The starting design is a 126-residue nanobody that sits against a strand and a helix of its target, an anti-sigma factor antagonist from Nitrospira sp. All the structures and binding effects described here are computed, and none has been measured.

Target sequence: MVIETIDQGNGTIVLSFNGRCDFKARHAYQVALDQAFQKNPKLVIMDFAHVSYIDSAGLGLISLSHKKFSEKAMRLVIAAPSDPVKQILNLANMGKHVPICDSIAAAGQTAIPPR

Starting nanobody: QVQLVESGGGLVQAGDSLRLSCAASGRTSSLGSMAWFRQAPGKEREFVAAIALDVEVRYYADSVRGRFTISKDNAKNTVNLRMNSLKSEDTAIYYCAAIRPGRDLLSPRPSSYDYWGQGTQVTVSS

Structure prediction before any mutation:
Amino acid sequence: MVIETIDQGNGTIVLSFNGRCDFKARHAYQVALDQAFQKNPKLVIMDFAHVSYIDSAGLGLISLSHKKFSEKAMRLVIAAPSDPVKQILNLANMGKHVPICDSIAAAGQTAIPPR
Amino acid sequence: QVQLVESGGGLVQAGDSLRLSCAASGRTSSLGSMAWFRQAPGKEREFVAAIALDVEVRYYADSVRGRFTISKDNAKNTVNLRMNSLKSEDTAIYYCAAIRPGRDLLSPRPSSYDYWGQGTQVTVSS
Repeated sequence: MVIETIDQGNGTIVLSFNGRCDFKARHAYQVALDQAFQKNPKLVIMDFAHVSYIDSAGLGLISLSHKKFSEKAMRLVIAAPSDPVKQILNLANMGKHVPICDSIAAAGQTAIPPR
Repeated sequence: QVQLVESGGGLVQAGDSLRLSCAASGRTSSLGSMAWFRQAPGKEREFVAAIALDVEVRYYADSVRGRFTISKDNAKNTVNLRMNSLKSEDTAIYYCAAIRPGRDLLSPRPSSYDYWGQGTQVTVSS
């Protein structure tokens, strides 16, 4: 798992994931999300365009991040998952908690009221 | 206790590519991340990119996204910056920096970094 961070300077951080979102990704995932979280963003976009695989370990990581971000009224959104990955996210009902958008641009336009 | 040496700067044309390298020596096992900053004449030192040394996590300034790539070779204690599609506004002295593990591991702030190189000049002519 390779993760690239872009701070857009408008309260939005984009995390671009490349590779498998499984148990082996946990350390890189945690570093990237912790570094993004401590920058106090309004929105974190998880760009999944290059994510080739996700399993229950990957879903668990996202769920924990959702809980942590929602406690601070920070938005977390998944953008551009491939069809196989999107199917797994939908089967896990992830979209109920973490919005799933077709693109980074669409994710940046998501109007979710703060809790 | 850590020394950083940049190389690979020079004069290039707009649109060209250039590769900078930063070699770390000394107690390099104490480092958590390495980064590139740049400073144009009359401007403050600006964050370019950072990379974590223990995981594959990279951080880029928005101004260089898609054009610059930071990478590492842990066996050689070297971090590289490949710069594609160079523009005149990329003209600057480029500095390598390093920080110990901690809360500011991938920081865009110069004040967070413990070690600095001497800098290498990159000049992009139109």

Numbering runs sequentially along each chain, without an antibody scheme. The nanobody's Glu56, Arg58 and Tyr60 pair backbone to backbone with the target strand at Ile3 and Thr5. Its CDR2 residues Val55 and Val57 cover the target helix around Ala28 and Val31, while the CDR3 backbone hydrogen-bonds farther along, to target Gln35 and Lys39.

The first design swaps the nanobody's Val57 to Pro and Tyr59 to Asp. The valine rests on target Ala28, Val31 and Ala32, and the tyrosine on target Thr5, Asp7 and Lys39. Computed binding goes down sharply, and the model finds no reliable placement for the nanobody. Proline may distort the paired strand and aspartate may be repelled by target Asp7, but this design cannot separate their effects.

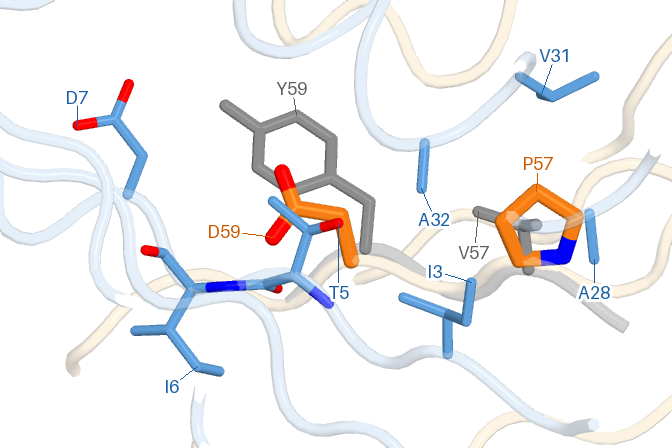
Val57 to Pro and Tyr59 to Asp, overlaid on the earlier pose, with old side chains gray, new ones orange and target residues, including Thr5, Asp7 and Val31, blue. Only one of the repeated predictions is pictured each time, with dashes for its possible hydrogen bonds; the text goes by what most predictions agree on, which may be fewer bonds.

Again from the start, CDR3's Leu106 goes to Trp. The leucine's backbone hydrogen-bonds to target Gln35 and Lys39. This design outperforms the start in silico and becomes the running best. Trp106 keeps the bond to target Lys39 and lies against both it and Asp7, so the broad ring probably supplies surface that leucine could not. Nearby, the nanobody's Tyr59 shifts from those residues to target Gln35, its Leu105 settles against Gln35 too, and its Asp104 forms a salt bridge with target Lys39.

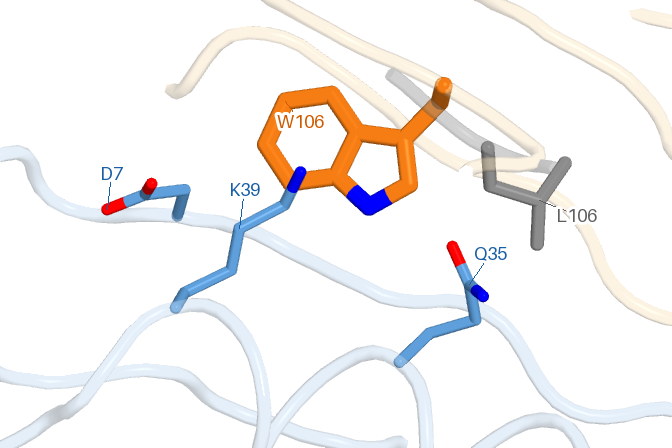
Leu106 to Trp, beside target Asp7, Gln35 and Lys39.

With Trp106 carried forward, the next swap is Leu105 to Phe. This leucine leans on target Gln35 and hydrogen-bonds to it through the backbone. By the model, the result is far less likely to bind, and its position on the target is uncertain. A rigid ring may be too bulky for the space beside the helix.

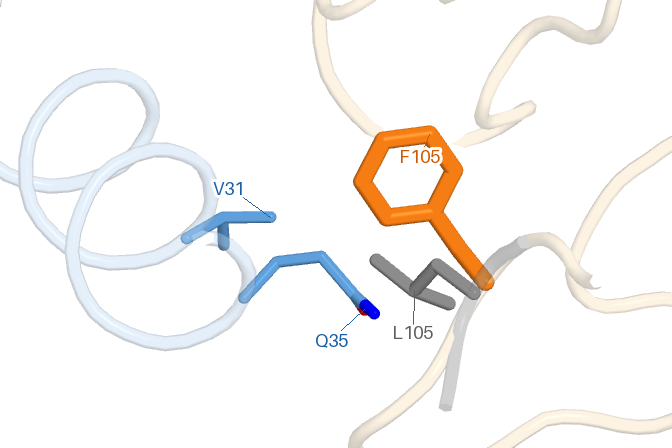
Leu105 to Phe, near target Val31 and Gln35.

Val57 to Pro now comes alone, replacing the side chain that covers target Ala28, Val31 and Ala32. It is predicted to impair binding severely. Proline only grazes target Ile3 and Val31, and the nanobody's Val55 loses its hold on the helix, although its Tyr60 and Asp62 gain backbone bonds to target Asp7. Proline's constrained backbone seems to shift how CDR2 lies.

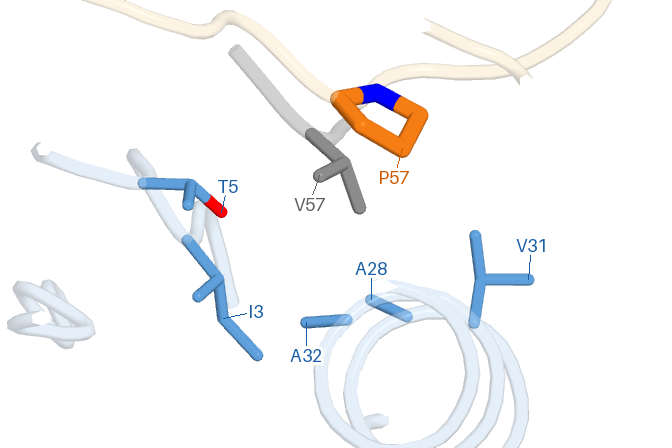
Val57 to Pro, among target Ile3, Thr5, Ala28, Val31 and Ala32.

Leu105 to Ile puts an isomer in place of the leucine beside target Gln35. The design underperforms the running best in silico by a wide margin. Isoleucine makes the same contact and backbone bond, so the contacts do not explain the drop. Branching closer to the backbone may suit this loop poorly.

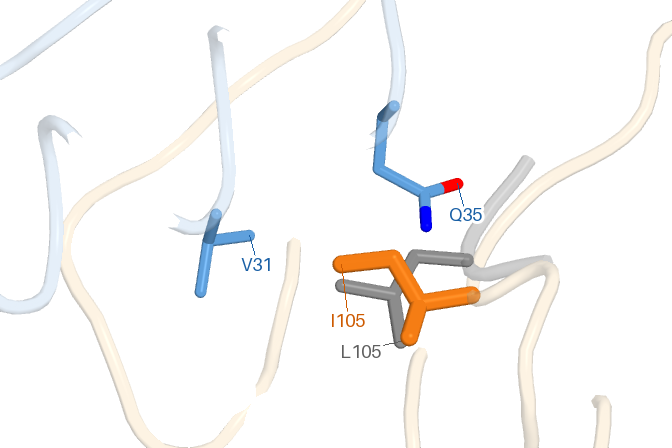
Leu105 to Ile, next to target Val31 and Gln35.

The next design pairs Glu56 to Met with Ser107 to Trp. The glutamate touches target Val2 and shares a backbone bond with Ile3, while the serine just brushes target Lys39. Computed binding falls steeply. Met56 preserves the strand contacts, and Trp107 reaches target Val31 and Gln35. Among other shifts, the nanobody's Arg103 moves its backbone bond from target Gln35 to Gln38, and its Arg58 and Asp62 lose touch with target Val2 and Ile6, respectively. The added ring might displace its neighbors, but either swap could be responsible.

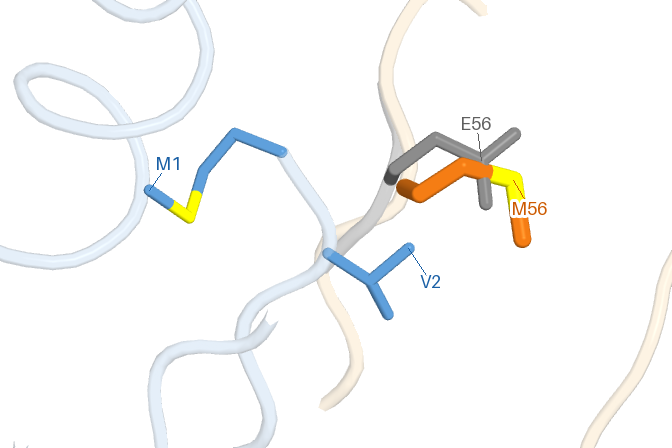
Glu56 to Met, beside target Met1 and Val2.

Leu105 to Ser and Trp106 to Gln bring polar side chains to the positions that meet target Gln35, Asp7 and Lys39. Together they leave the nanobody much less likely to bind, by the model, and no dependable complex emerges. The loss of nonpolar bulk from CDR3 is a plausible cause, though each swap's share is unknown.

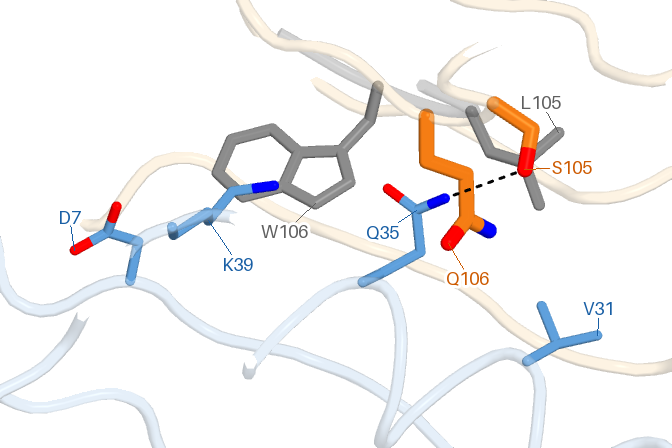
Leu105 to Ser and Trp106 to Gln, with target Asp7, Val31, Gln35 and Lys39.

Back in CDR2, Tyr59 to Phe removes the hydroxyl from a ring lying against target Thr5 and Gln35. The swap is predicted to improve binding, and Phe59 joins Trp106 in the running best. The ring keeps the same partners, while the salt bridge from the nanobody's Asp104 to target Lys39 disappears. These contacts offer no clear reason for the gain, but the hydroxyl may have been costly to bury.

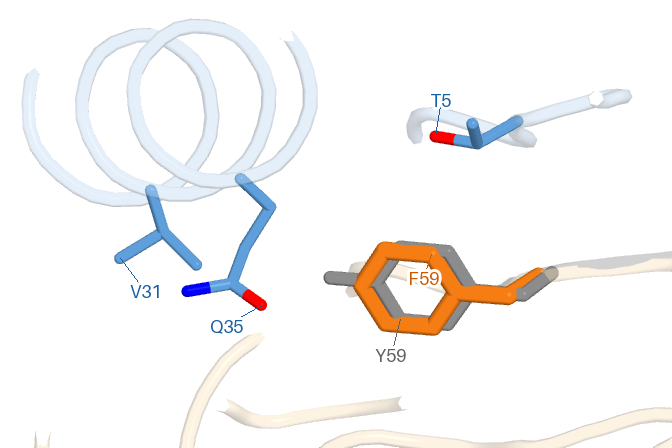
Tyr59 to Phe, near target Thr5, Val31 and Gln35.

Glu56 to Asp then arrives with Pro108 to Lys. The glutamate sits along target Val2 and Ile3, and the proline has no lasting contact with the target. Computed binding goes up, so both swaps enter the running best. Asp56 holds the same contacts, and Lys108 comes just within reach of target Asp7. Attraction between those opposite charges could help, but neither swap is tested alone.

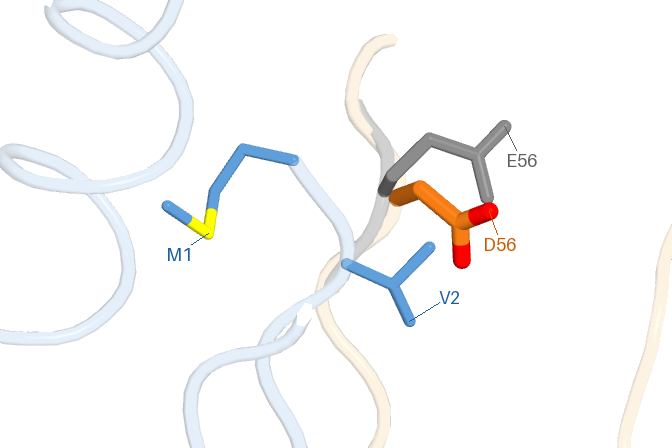
Glu56 to Asp, beside target Met1 and Val2.

Another design combines Arg58 to Gly with Leu105 to Asp. The arginine lies over target Val2 and Glu4, with backbone bonds to Ile3 and Thr5, and the leucine meets target Gln35. The pair underperforms heavily in silico, with no trustworthy bound arrangement. Glycine could loosen the strand, and aspartate could be a poor substitute for a nonpolar contact.

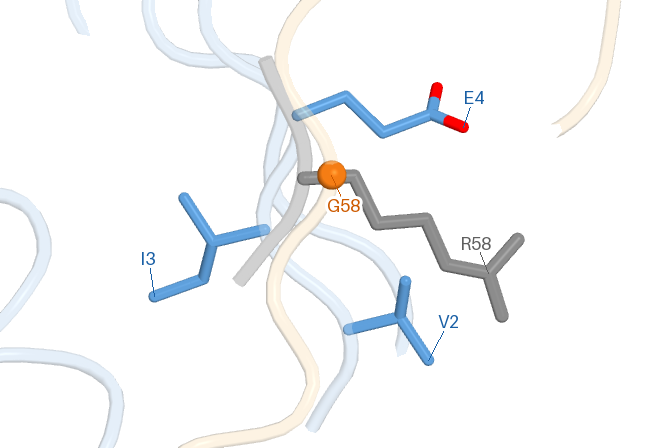
Arg58 to Gly, overlaid on the earlier pose, with target Val2, Ile3 and Glu4.

Leu105 to Ile is tried on the updated running best, where leucine still rests against target Gln35. Computed binding drops a long way. Ile105 retains the local contacts and the nanobody's Tyr60 gains a hydrogen bond to target Glu4, but its Trp106 loses both the contact with target Asp7 and the backbone bond to Lys39. The shape at position 105 may therefore help position the tryptophan.

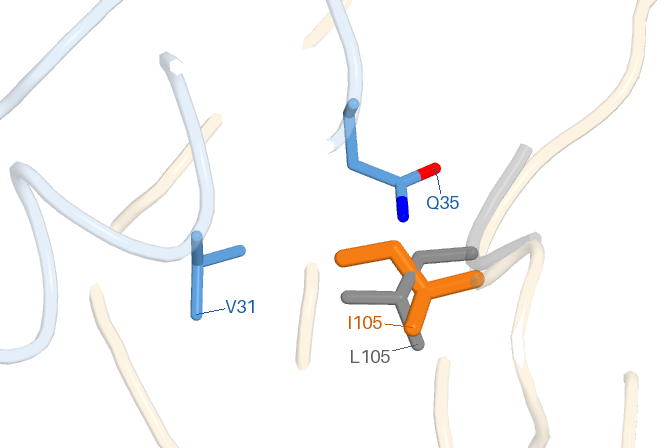
Leu105 to Ile, with target Val31 and Gln35.

Next, Leu105 to Ile is combined with Ser112 to Asp. Unlike the leucine on target Gln35, this CDR3 serine makes no consistent contact. The design is predicted to impair binding greatly. Asp112 also stays off the target, and the other contacts change just as they do with isoleucine alone, which points to Ile105 as the likely cause.

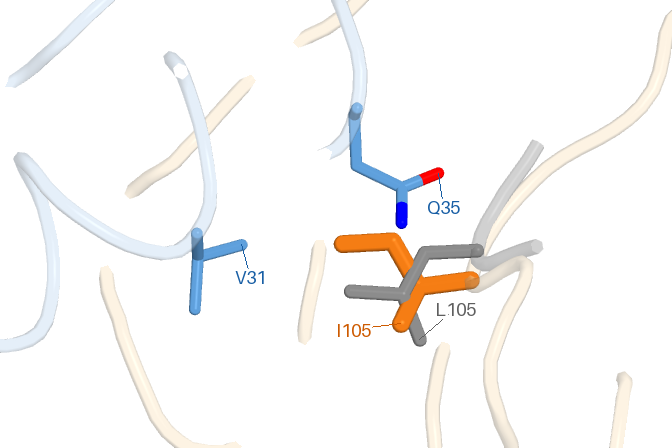
Leu105 to Ile, alongside target Val31 and Gln35.

Arg103 to Lys accompanies Leu105 to Ile in the following design. The arginine touches target Gln38 and hydrogen-bonds through its backbone to both Gln38 and the leucine's partner, Gln35. The model rates this nanobody far less likely to bind. Lys103 keeps the backbone bonds but no longer rests on target Gln38, and Ile105 keeps its contacts. The nanobody's Tyr60 again bonds to target Glu4 while its Trp106 leaves target Asp7. Isoleucine alone could account for the loss, so lysine's effect is unclear.

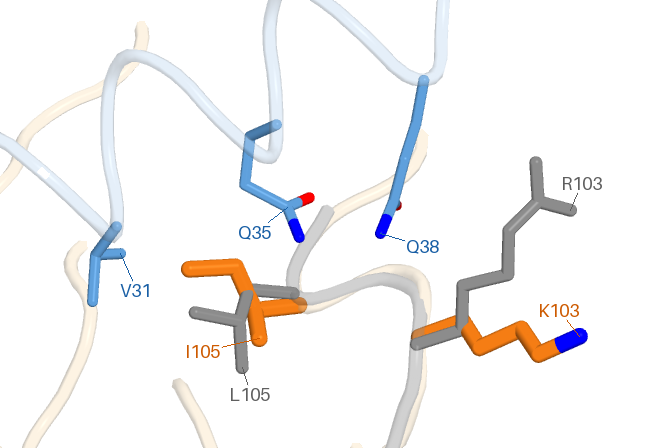
Arg103 to Lys and Leu105 to Ile, near target Val31, Gln35 and Gln38.

Val57 to Ala and Phe59 to His change the CDR2 residues that cover target Ala28, Val31 and Ala32, and target Thr5 and Gln35, respectively. In silico, the design falls far short of the running best and has no convincing seat on the target. A smaller side chain and a more polar ring probably weaken the nonpolar center of the interface, though neither swap is isolated.

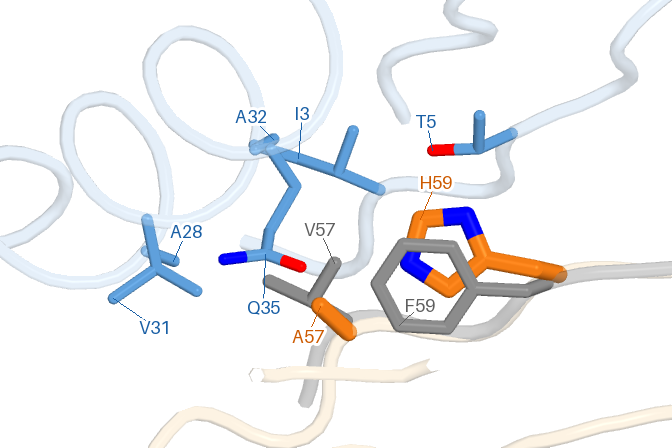
Val57 to Ala and Phe59 to His, overlaid on the earlier pose, with target residues including Thr5, Ala28, Val31 and Gln35.

Asp104 to Leu removes a CDR3 charge that only skims target Gln35 and Gln38. Computed binding is essentially unchanged, and the swap is not kept. Leucine makes glancing contact with those residues and target Lys39, while the nanobody's Arg58 gains a salt bridge to target Glu4. Position 104 appears too peripheral for this exchange to matter much.

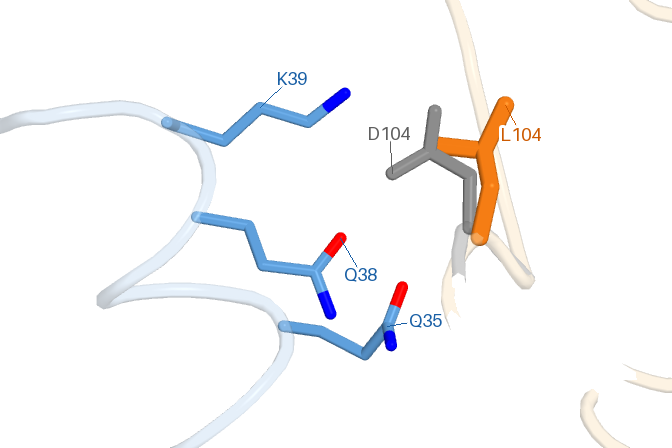
Asp104 to Leu, beside target Gln35, Gln38 and Lys39.

The best design overall carries Glu56 to Asp, Tyr59 to Phe, Leu106 to Trp and Pro108 to Lys. It far outperforms the start in silico, and its interface is predicted with confidence.

Final nanobody: QVQLVESGGGLVQAGDSLRLSCAASGRTSSLGSMAWFRQAPGKEREFVAAIALDVDVRFYADSVRGRFTISKDNAKNTVNLRMNSLKSEDTAIYYCAAIRPGRDLWSKRPSSYDYWGQGTQVTVSS

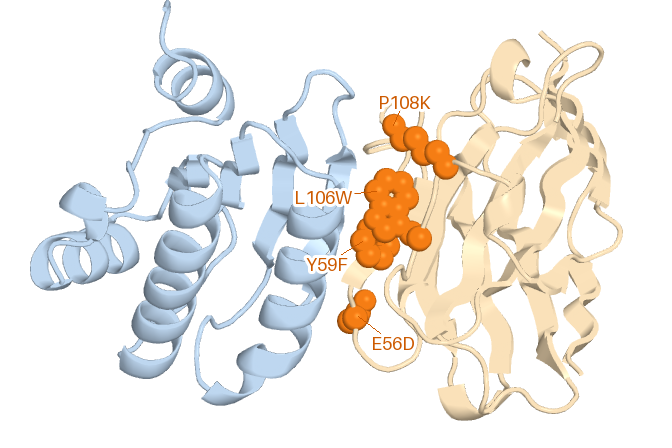
The whole final complex, with the target pale blue, the nanobody pale orange and the side chains that differ from the start as orange spheres.

For this target, the predictions favor a binder that pairs with the strand and covers the neighboring helix. Binder positions 56, 58 and 60 supply the backbone bonds to target Ile3 and Thr5, with either Glu or Asp serving at 56. Valines at binder positions 55 and 57 cover the helix around target Ala28 and Val31, and Phe is preferred to Tyr at 59. In CDR3, the model favors backbone bonds to target Gln35, Gln38 and Lys39, leucine specifically at 105, and a broad tryptophan ring at 106 against target Asp7 and Lys39.

The clearest things to avoid are Pro at binder position 57 and Ile or Phe at 105. Paired swaps also argue, less directly, against Ala at 57, Gly at 58, polar replacements at 59, 105 or 106, and Met56 together with Trp107.